A lysine on a loop of bacterial ribonuclease H, the enzyme that cuts the RNA strand of RNA–DNA hybrids, stands at one end of the site covered by a 66-residue helical minibinder. All structures and binding effects described here come from computational prediction, and none is measured in a laboratory.

Target sequence: MESLPSKTEIVKIYSDGACSGNPGRGGYGVVLIDGGNRTELSQGYRLTTNNRMELLAAITALQSLEGKRRVKLYTDSRYISEAINLGWVKTWQAKNWRKSGRGKVLNPDLWQKLVGLLDKHQVEVIWVEGHAGHKENERADRLAVAAAKSPALAADEGYENSQASDQPALF

Starting binder sequence: MTEEQMYERGTDLFDMTGEVDELRKSLERTPPGSEEARKIQAALNRATEALIKFLAKLKEEIERSQ

Predicted structure:
């Protein structure tokens, strides 16, 4: 008799972000597969960017997990996959999200959240080519697009606060 | 190039490629021929040109430091 999936089972996360206008209305979509359980997550945002929605998709999916997990995160975002897999995120963290001189790395608020989750879990980020027949990534895309069209739009406060500030280094 | 310069150039490159990718995805989801699509296309063209110029300058800097 087989027992329920253990905490060592690999969680598969398929994430996508969408944004019309960029900046503009956006949303993220997530398909999360954990053993025999399939969960879909999504949320729309009234003013954001595509890369912020890609980051929020990954963040939300990882935050939904209980305890420390082994994760395969599938994304068509080179922004996410390259920053993580080439080691840029760890470098930025070590330099307090600053470039020398006059600026900050873009989206430092969301990157800081994601790094904390990457440190908590054992995450492998796997890039997949968009629109190449990857069923669960295509579902995540449809969820993101639908969420962006939803009447229930949230605020991307990190983005909106950076637009209202006299100090643009907040992004 | 110093290590600090290499870090700054690498971060700028990542930011520029991220902006190009972001604009490309946004354009894909915007109705063709709309005013919004035209604005995104113009921004994409500018971001792409800036990236090309950046890469040319970066290549020269790397070659001089060899």
């Amino acid at each position: 008799m087989e027992s329920l999936p253990s905490k060592t089972e690999i969680v598969k996360i398929y994430s996508d972000g969408a944004c019309s206008g960029n900046p503009g209305r956006g949303g993220y979509g997530v398909v999360l597969i954990d053993g025999g359980n399939r969960t879909e997550l999504s949320q729309g945002y009234r003013l954001t960017t595509n890369n912020r929605m890609e980051l929020l998709a990954a963040i939300t999916a990882l935050q939904s997990l209980e305890g420390k997990r082994r994760v395969k995160l599938y994304t068509d975002s080179r922004y996410i996959s390259e920053a993580i897999n080439l080691g840029w995120v760890k470098t930025w963290q070590a330099k307090n999200w600053r470039k020398s001189g006059r600026g900050k790395v873009l989206n430092p608020d969301l990157w800081q959240k994601l790094v904390g989750l990457l440190d908590k879990h054992q995450v492998e980020v796997i890039w997949v080519e968009g629109h190449a027949g990857h069923k669960e990534n295509e579902r995540a895309d449809r969820l993101a697009v639908a969420a962006a069209k939803s009447p229930a739009l949230a605020a991307d406060e990190g983005y909106e606060n950076s637009q209202a500030s006299d100090q643009p280094a907040l992004f | 190039m110093t290590e600090e310069q290499m870090y700054e150039r690498g971060t700028d490159l990542f930011d520029m490629t991220g902006e190009v990718d972001e604009l490309r995805k946004s354009l894909e989801r915007t109705p063709p021929g709309s005013e919004e699509a035209r604005k995104i296309q113009a921004a994409l063209n500018r971001a792409t040109e800036a990236l090309i110029k950046f890469l040319a300058k970066l290549k020269e800097e790397i070659e001089r430091s060899q």

That lysine, target K99, lies beside an aromatic patch formed by Y79, W88 and W92. Farther along, the target presents an acidic cluster (D16, E54, D76 and D141) and loops carrying G21, N22 and their neighbours. The binder's first helix spans these features, while its second helix touches target G21. Each variant is compared with the working design, meaning the best design so far, beginning with the starting sequence.

## Variant 1: D15E

What happens when binder D15, in the first helix, is lengthened to glutamate? The result is a large predicted gain, and D15E enters the working design. Aspartate already forms a salt bridge with target K99 and rests against L106. Glutamate keeps both, and also reaches target V105 and hydrogen-bonds to the L106 backbone. Its extra methylene probably lets the carboxylate engage lysine and backbone together.

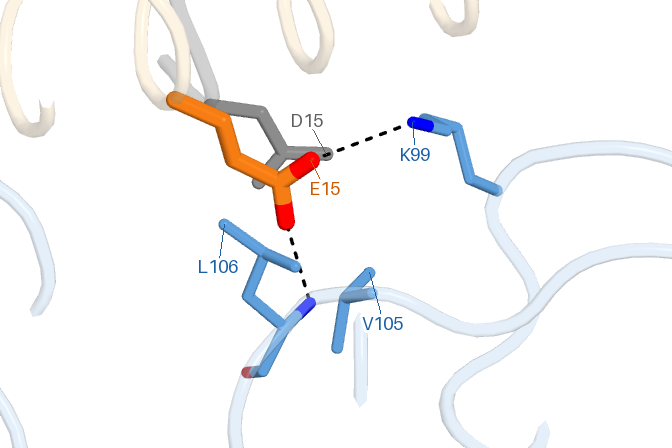
D15E beside target K99, V105 and L106, with the old side chain gray, the new one orange and target residues blue. Throughout, dashed lines are the polar contacts of just the one model drawn; the text follows the consensus of the predictions, so the two can differ.

## Variant 2: E15A

How does the binder fare with alanine in place of E15? It scores far below the working design. A methyl group can neither pair with target K99 nor hydrogen-bond to the loop backbone, and only a faint touch on target L106 remains.

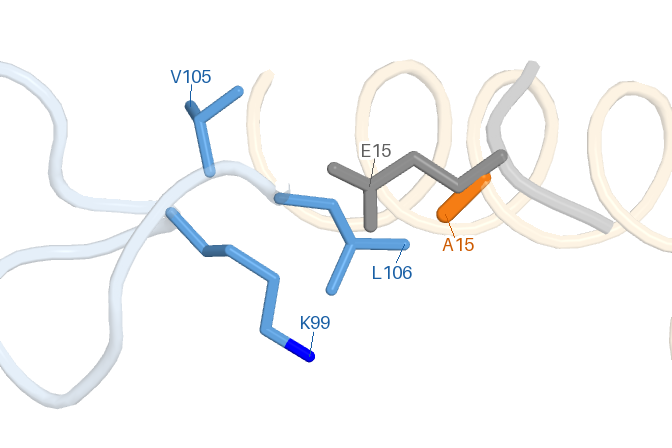
E15A with target K99, V105 and L106.

## Variant 3: E15V

What does the branched, nonpolar valine do at the same position? E15V makes a much poorer predicted binder. Valine still lies against target L106, but the salt bridge, backbone hydrogen bond and contact with target V105 disappear. Nonpolar contact alone seems insufficient here.

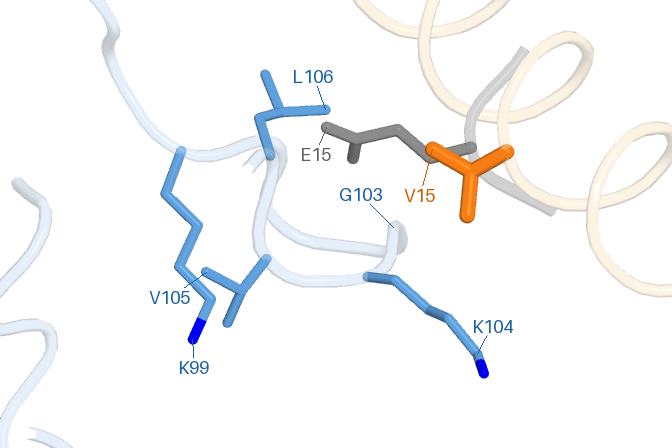
E15V near target K99 and the stretch from G103 to L106.

## Variant 4: D12N

What follows when binder D12, a helical turn away, becomes neutral asparagine? The variant scores about level, so D12 stays. The salt bridge to target K99 turns into a hydrogen bond with the same lysine. With binder E15 still supplying a negative charge, a neutral polar partner may be enough.

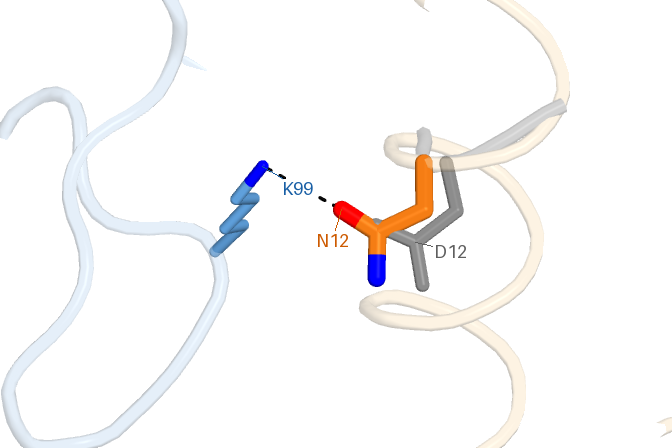
D12N next to target K99.

## Variant 5: E36N

How does E36N, in the binder's second helix, compare? The prediction hardly moves, and the replacement is not kept. Glutamate lies against target S20 and G21 and hydrogen-bonds to the G21 backbone. Asparagine bonds to the target S20 backbone instead, apparently an even trade.

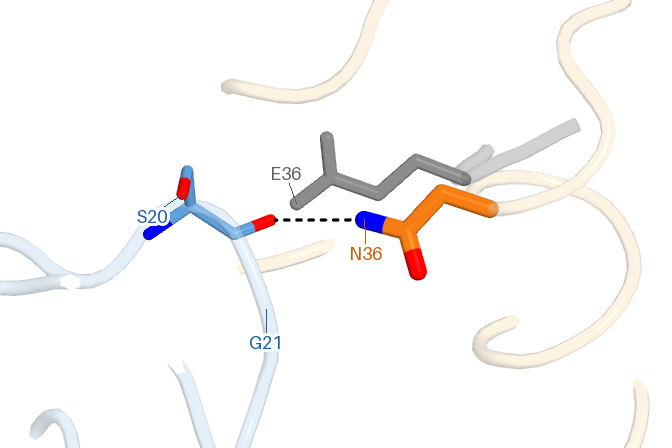
E36N alongside target S20 and G21.

## Variant 6: E8R

What comes of reversing a charge early in the binder's first helix with E8R? Predicted binding is essentially unchanged, and E8 remains. Glutamate only grazes target K99 and S100, while arginine settles against S100. Neither forms a salt bridge, which may explain why the sign of the charge matters little.

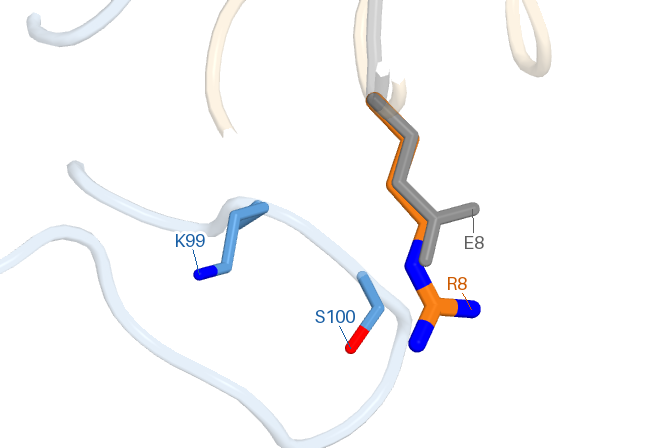
E8R near target K99 and S100.

## Variant 7: I40S

How does a small, polar serine do in place of I40 in the binder's second helix? It ties with the working design and is set aside. Isoleucine leans on target G21, whereas serine hydrogen-bonds to that residue's backbone. Glycine leaves its backbone accessible, so either kind of contact seems workable.

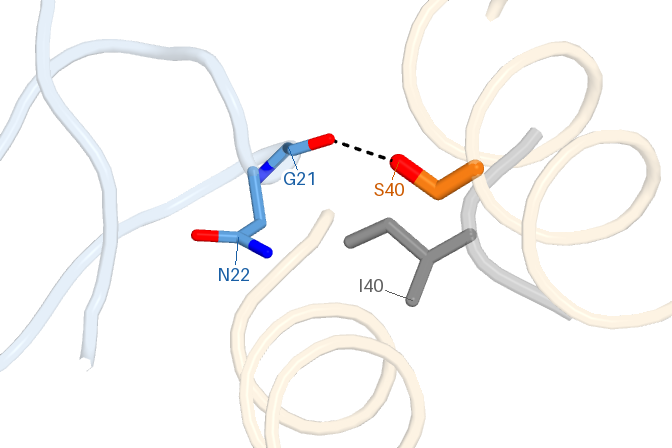
I40S with target G21 and N22.

## Variant 8: K25E

What is the effect of K25E, late in the binder's first helix? It brings a predicted loss, so lysine stays. K25 forms salt bridges with target D16, E54 and D76, bonds to the G17 backbone and touches N50. Glutamate holds no lasting contact, and binder S26 and R29 also lose some of theirs. In this working design, giving up so extensive a network probably accounts for the cost.

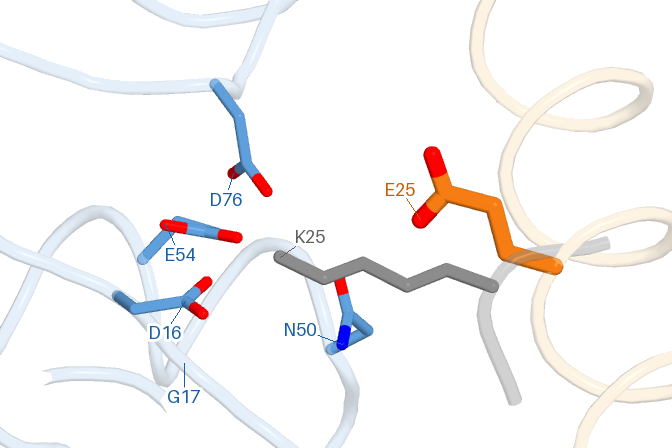
K25E among target D16, G17, N50, E54 and D76.

## Variant 9: F14Y

What happens when F14Y adds a hydroxyl midway along the binder's first helix? The variant scores below the working design. Both rings nestle among target Y79, E82, A83, W88 and W92, and tyrosine adds hydrogen bonds to the backbone of target R78, Y79 and A83. The contacts do not explain the loss, though burying a polar group in a largely nonpolar patch may cost more than those bonds return.

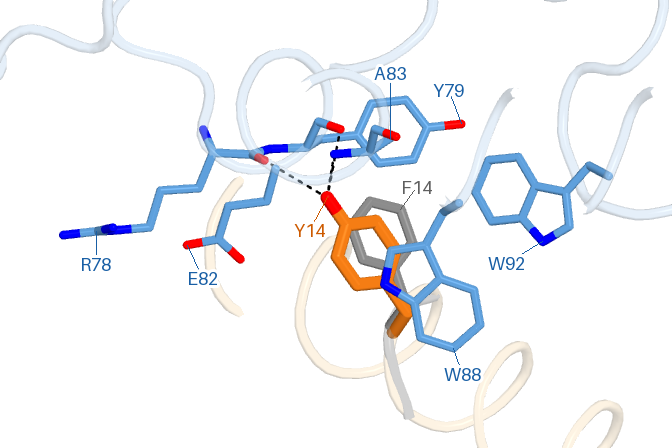
F14Y amid target R78, Y79, E82, A83, W88 and W92.

## Variant 10: E15Y

How does tyrosine fare in place of binder E15? The predicted loss is large. Tyrosine retains the contacts with target V105 and L106, including the backbone hydrogen bond, and adds W92, but has no salt bridge to K99. Binder E22 also loses contacts with target N51, suggesting that the bulky ring disturbs how the helix sits.

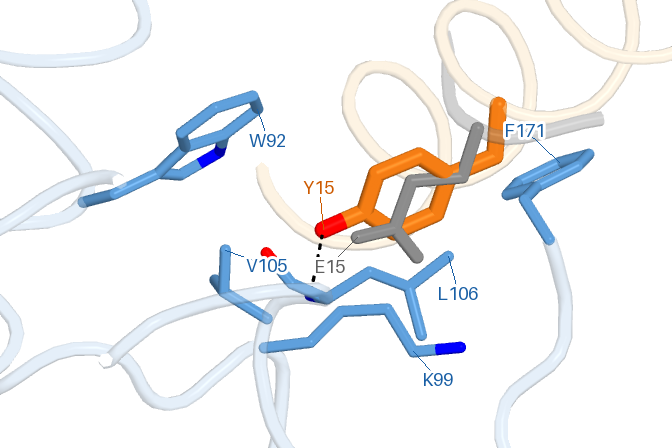
E15Y with target W92, K99, V105, L106 and F171.

## Variant 11: E15N

And what of asparagine at binder position 15? E15N scores on a par with the working design, which keeps glutamate. Asparagine gives up the bridge to target K99 but touches L106 and hydrogen-bonds to the K104 backbone. Meanwhile, binder E4 gains salt bridges to target K95 and R98, which may compensate. Across this position's variants, the favored feature appears to be a slim polar side chain that bonds to the loop backbone.

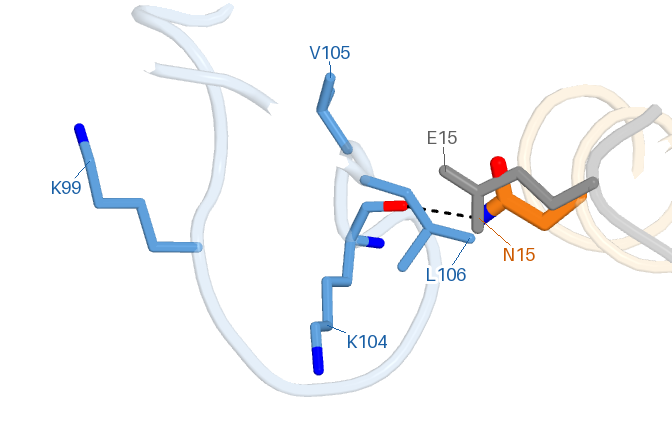
E15N beside target K99, K104, V105 and L106.

## Variant 12: I40T

What does threonine do in place of binder I40? It gives a better predicted binder, and I40T is carried forward. Where isoleucine rests against target G21, threonine scarcely brushes it. Elsewhere, the backbone of binder G18 gains a hydrogen bond to target N51, and binder K25 loses its bond to target G17. The local contacts offer no clear explanation, and polarity alone is an unlikely one, since serine makes no difference.

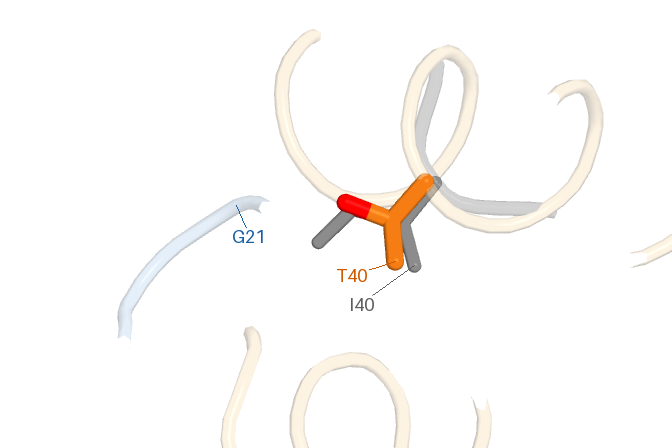
I40T near target G21.

## Variant 13: F14I

How does the binder respond when F14I swaps a ring for a branched aliphatic chain? This variant scores above the working design and takes its place. Isoleucine keeps contact with target Y79, E82 and W92 and trades A83 for W88, while binder E8 gains a hold on target S100. Taken with the tyrosine result, this suggests that the patch prefers a compact, nonpolar side chain.

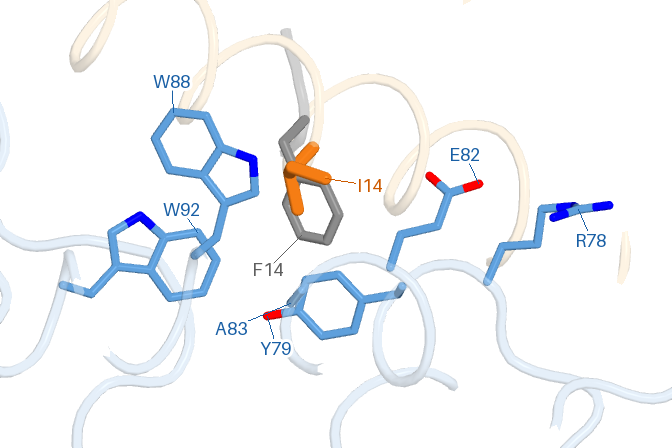
F14I among target R78, Y79, E82, A83, W88 and W92.

## Variant 14: K25E

What does K25E do now that the binder carries T40 and I14? There is no appreciable predicted change, and K25 is retained. Lysine here bridges to target E54 and D76, whereas glutamate hydrogen-bonds to target N50 and sits close to those same acids. Repulsion would be expected, so the contacts do not fully explain the tie. Lysine may have less to lose than before, as it already lacks its links to target D16 and G17.

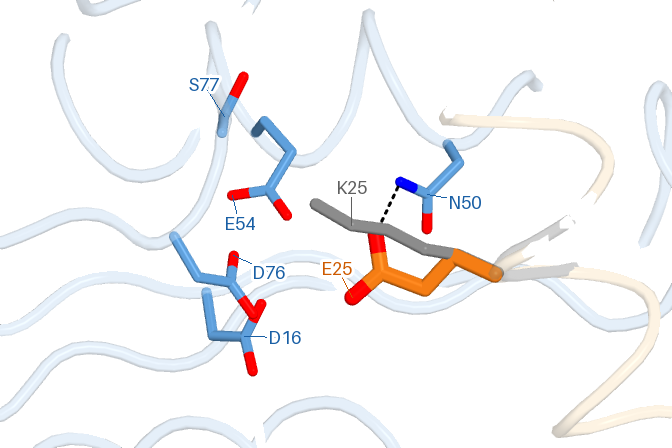
K25E with target D16, N50, E54, D76 and S77.

## Variant 15: E22K

What results from the opposite reversal, E22K, a turn earlier in the binder's first helix? It scores far below the working design. Glutamate hydrogen-bonds to target N22 and N51 and to the backbone of N50 and N51. Lysine leaves that network for salt bridges with target D16, E54 and D76, and binder G18 loses its bond to target N51. The new charge pairs seem a poor substitute for well-placed hydrogen bonds, perhaps because binder K25 already serves the acidic cluster.

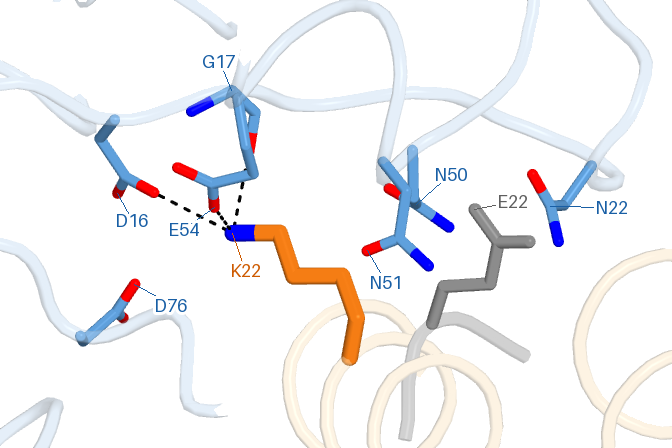
E22K amid target D16, N22, N50, N51, E54 and D76.

## Variant 16: E8D

What happens when binder E8 is shortened to aspartate? The two designs score much alike, and E8 stays. Both acids touch target S100 and hydrogen-bond to its side chain and backbone, so the shorter reach appears adequate.

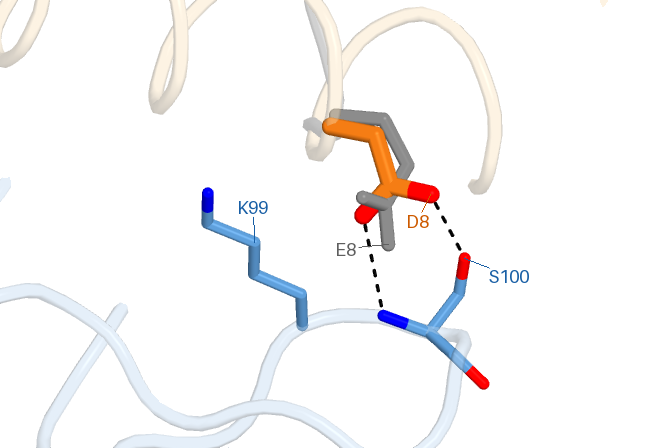
E8D next to target K99 and S100.

## Variant 17: Q5L

How does Q5L, near the start of the binder's first helix, affect predicted binding? It makes no clear difference and is not adopted. Neither glutamine nor leucine keeps in contact with the target, which probably explains the indifference.

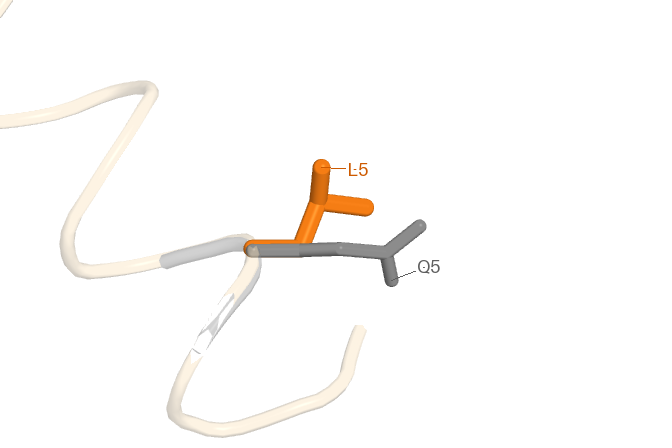
Q5L on the binder, with no target residue close enough to be drawn.

## Variant 18: E19Q

What comes of neutralizing E19, in the binder's first helix, to glutamine? The prediction holds steady, leaving the working design as it is. Glutamate only skims target N51, while glutamine lies against target L106. Neither contact seems to contribute much.

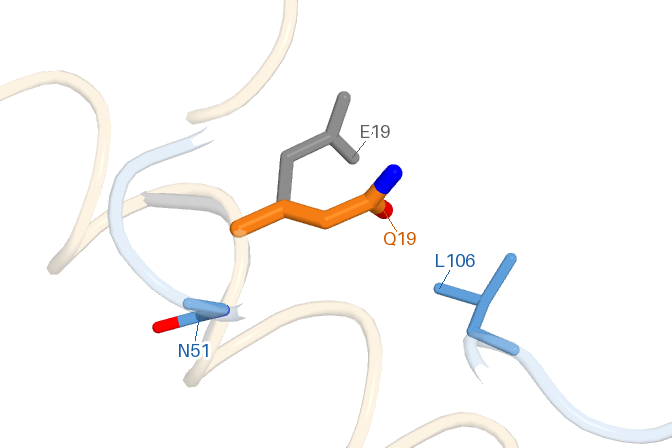
E19Q with target N51 and L106.

## What this target wants from a binder

The best design overall combines D15E, I40T and F14I, and is a far better predicted binder than the start.

Its sequence: MTEEQMYERGTDLIEMTGEVDELRKSLERTPPGSEEARKTQAALNRATEALIKFLAKLKEEIERSQ

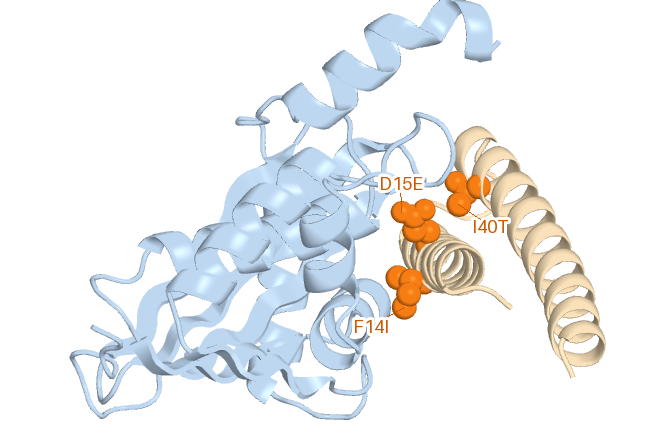
The whole final complex, with the target pale blue, the binder pale orange and side chains that differ from the start as orange spheres.

The predictions favor an interface carried by the binder's first helix. At position 15 they favor glutamate, which reaches both target K99 and the loop backbone, with asparagine a comparable alternative. At position 14 they prefer compact, nonpolar isoleucine against the aromatic patch, and at position 22 a glutamate bonded to target N22, N50 and N51. Binder K25 complements the acidic cluster, although its advantage depends on the rest of the design. Binder Y7, T11, S26 and R29 also line the interface, but no variant tests them.

In the second helix, threonine is favored at position 40 for reasons that remain unclear. Binder positions 5, 8, 12, 19 and 36 tolerate the replacements tried. The predictions argue against aspartate, alanine, valine or tyrosine at position 15, tyrosine at 14 and lysine at 22, even where those side chains offer hydrogen bonds or salt bridges of their own.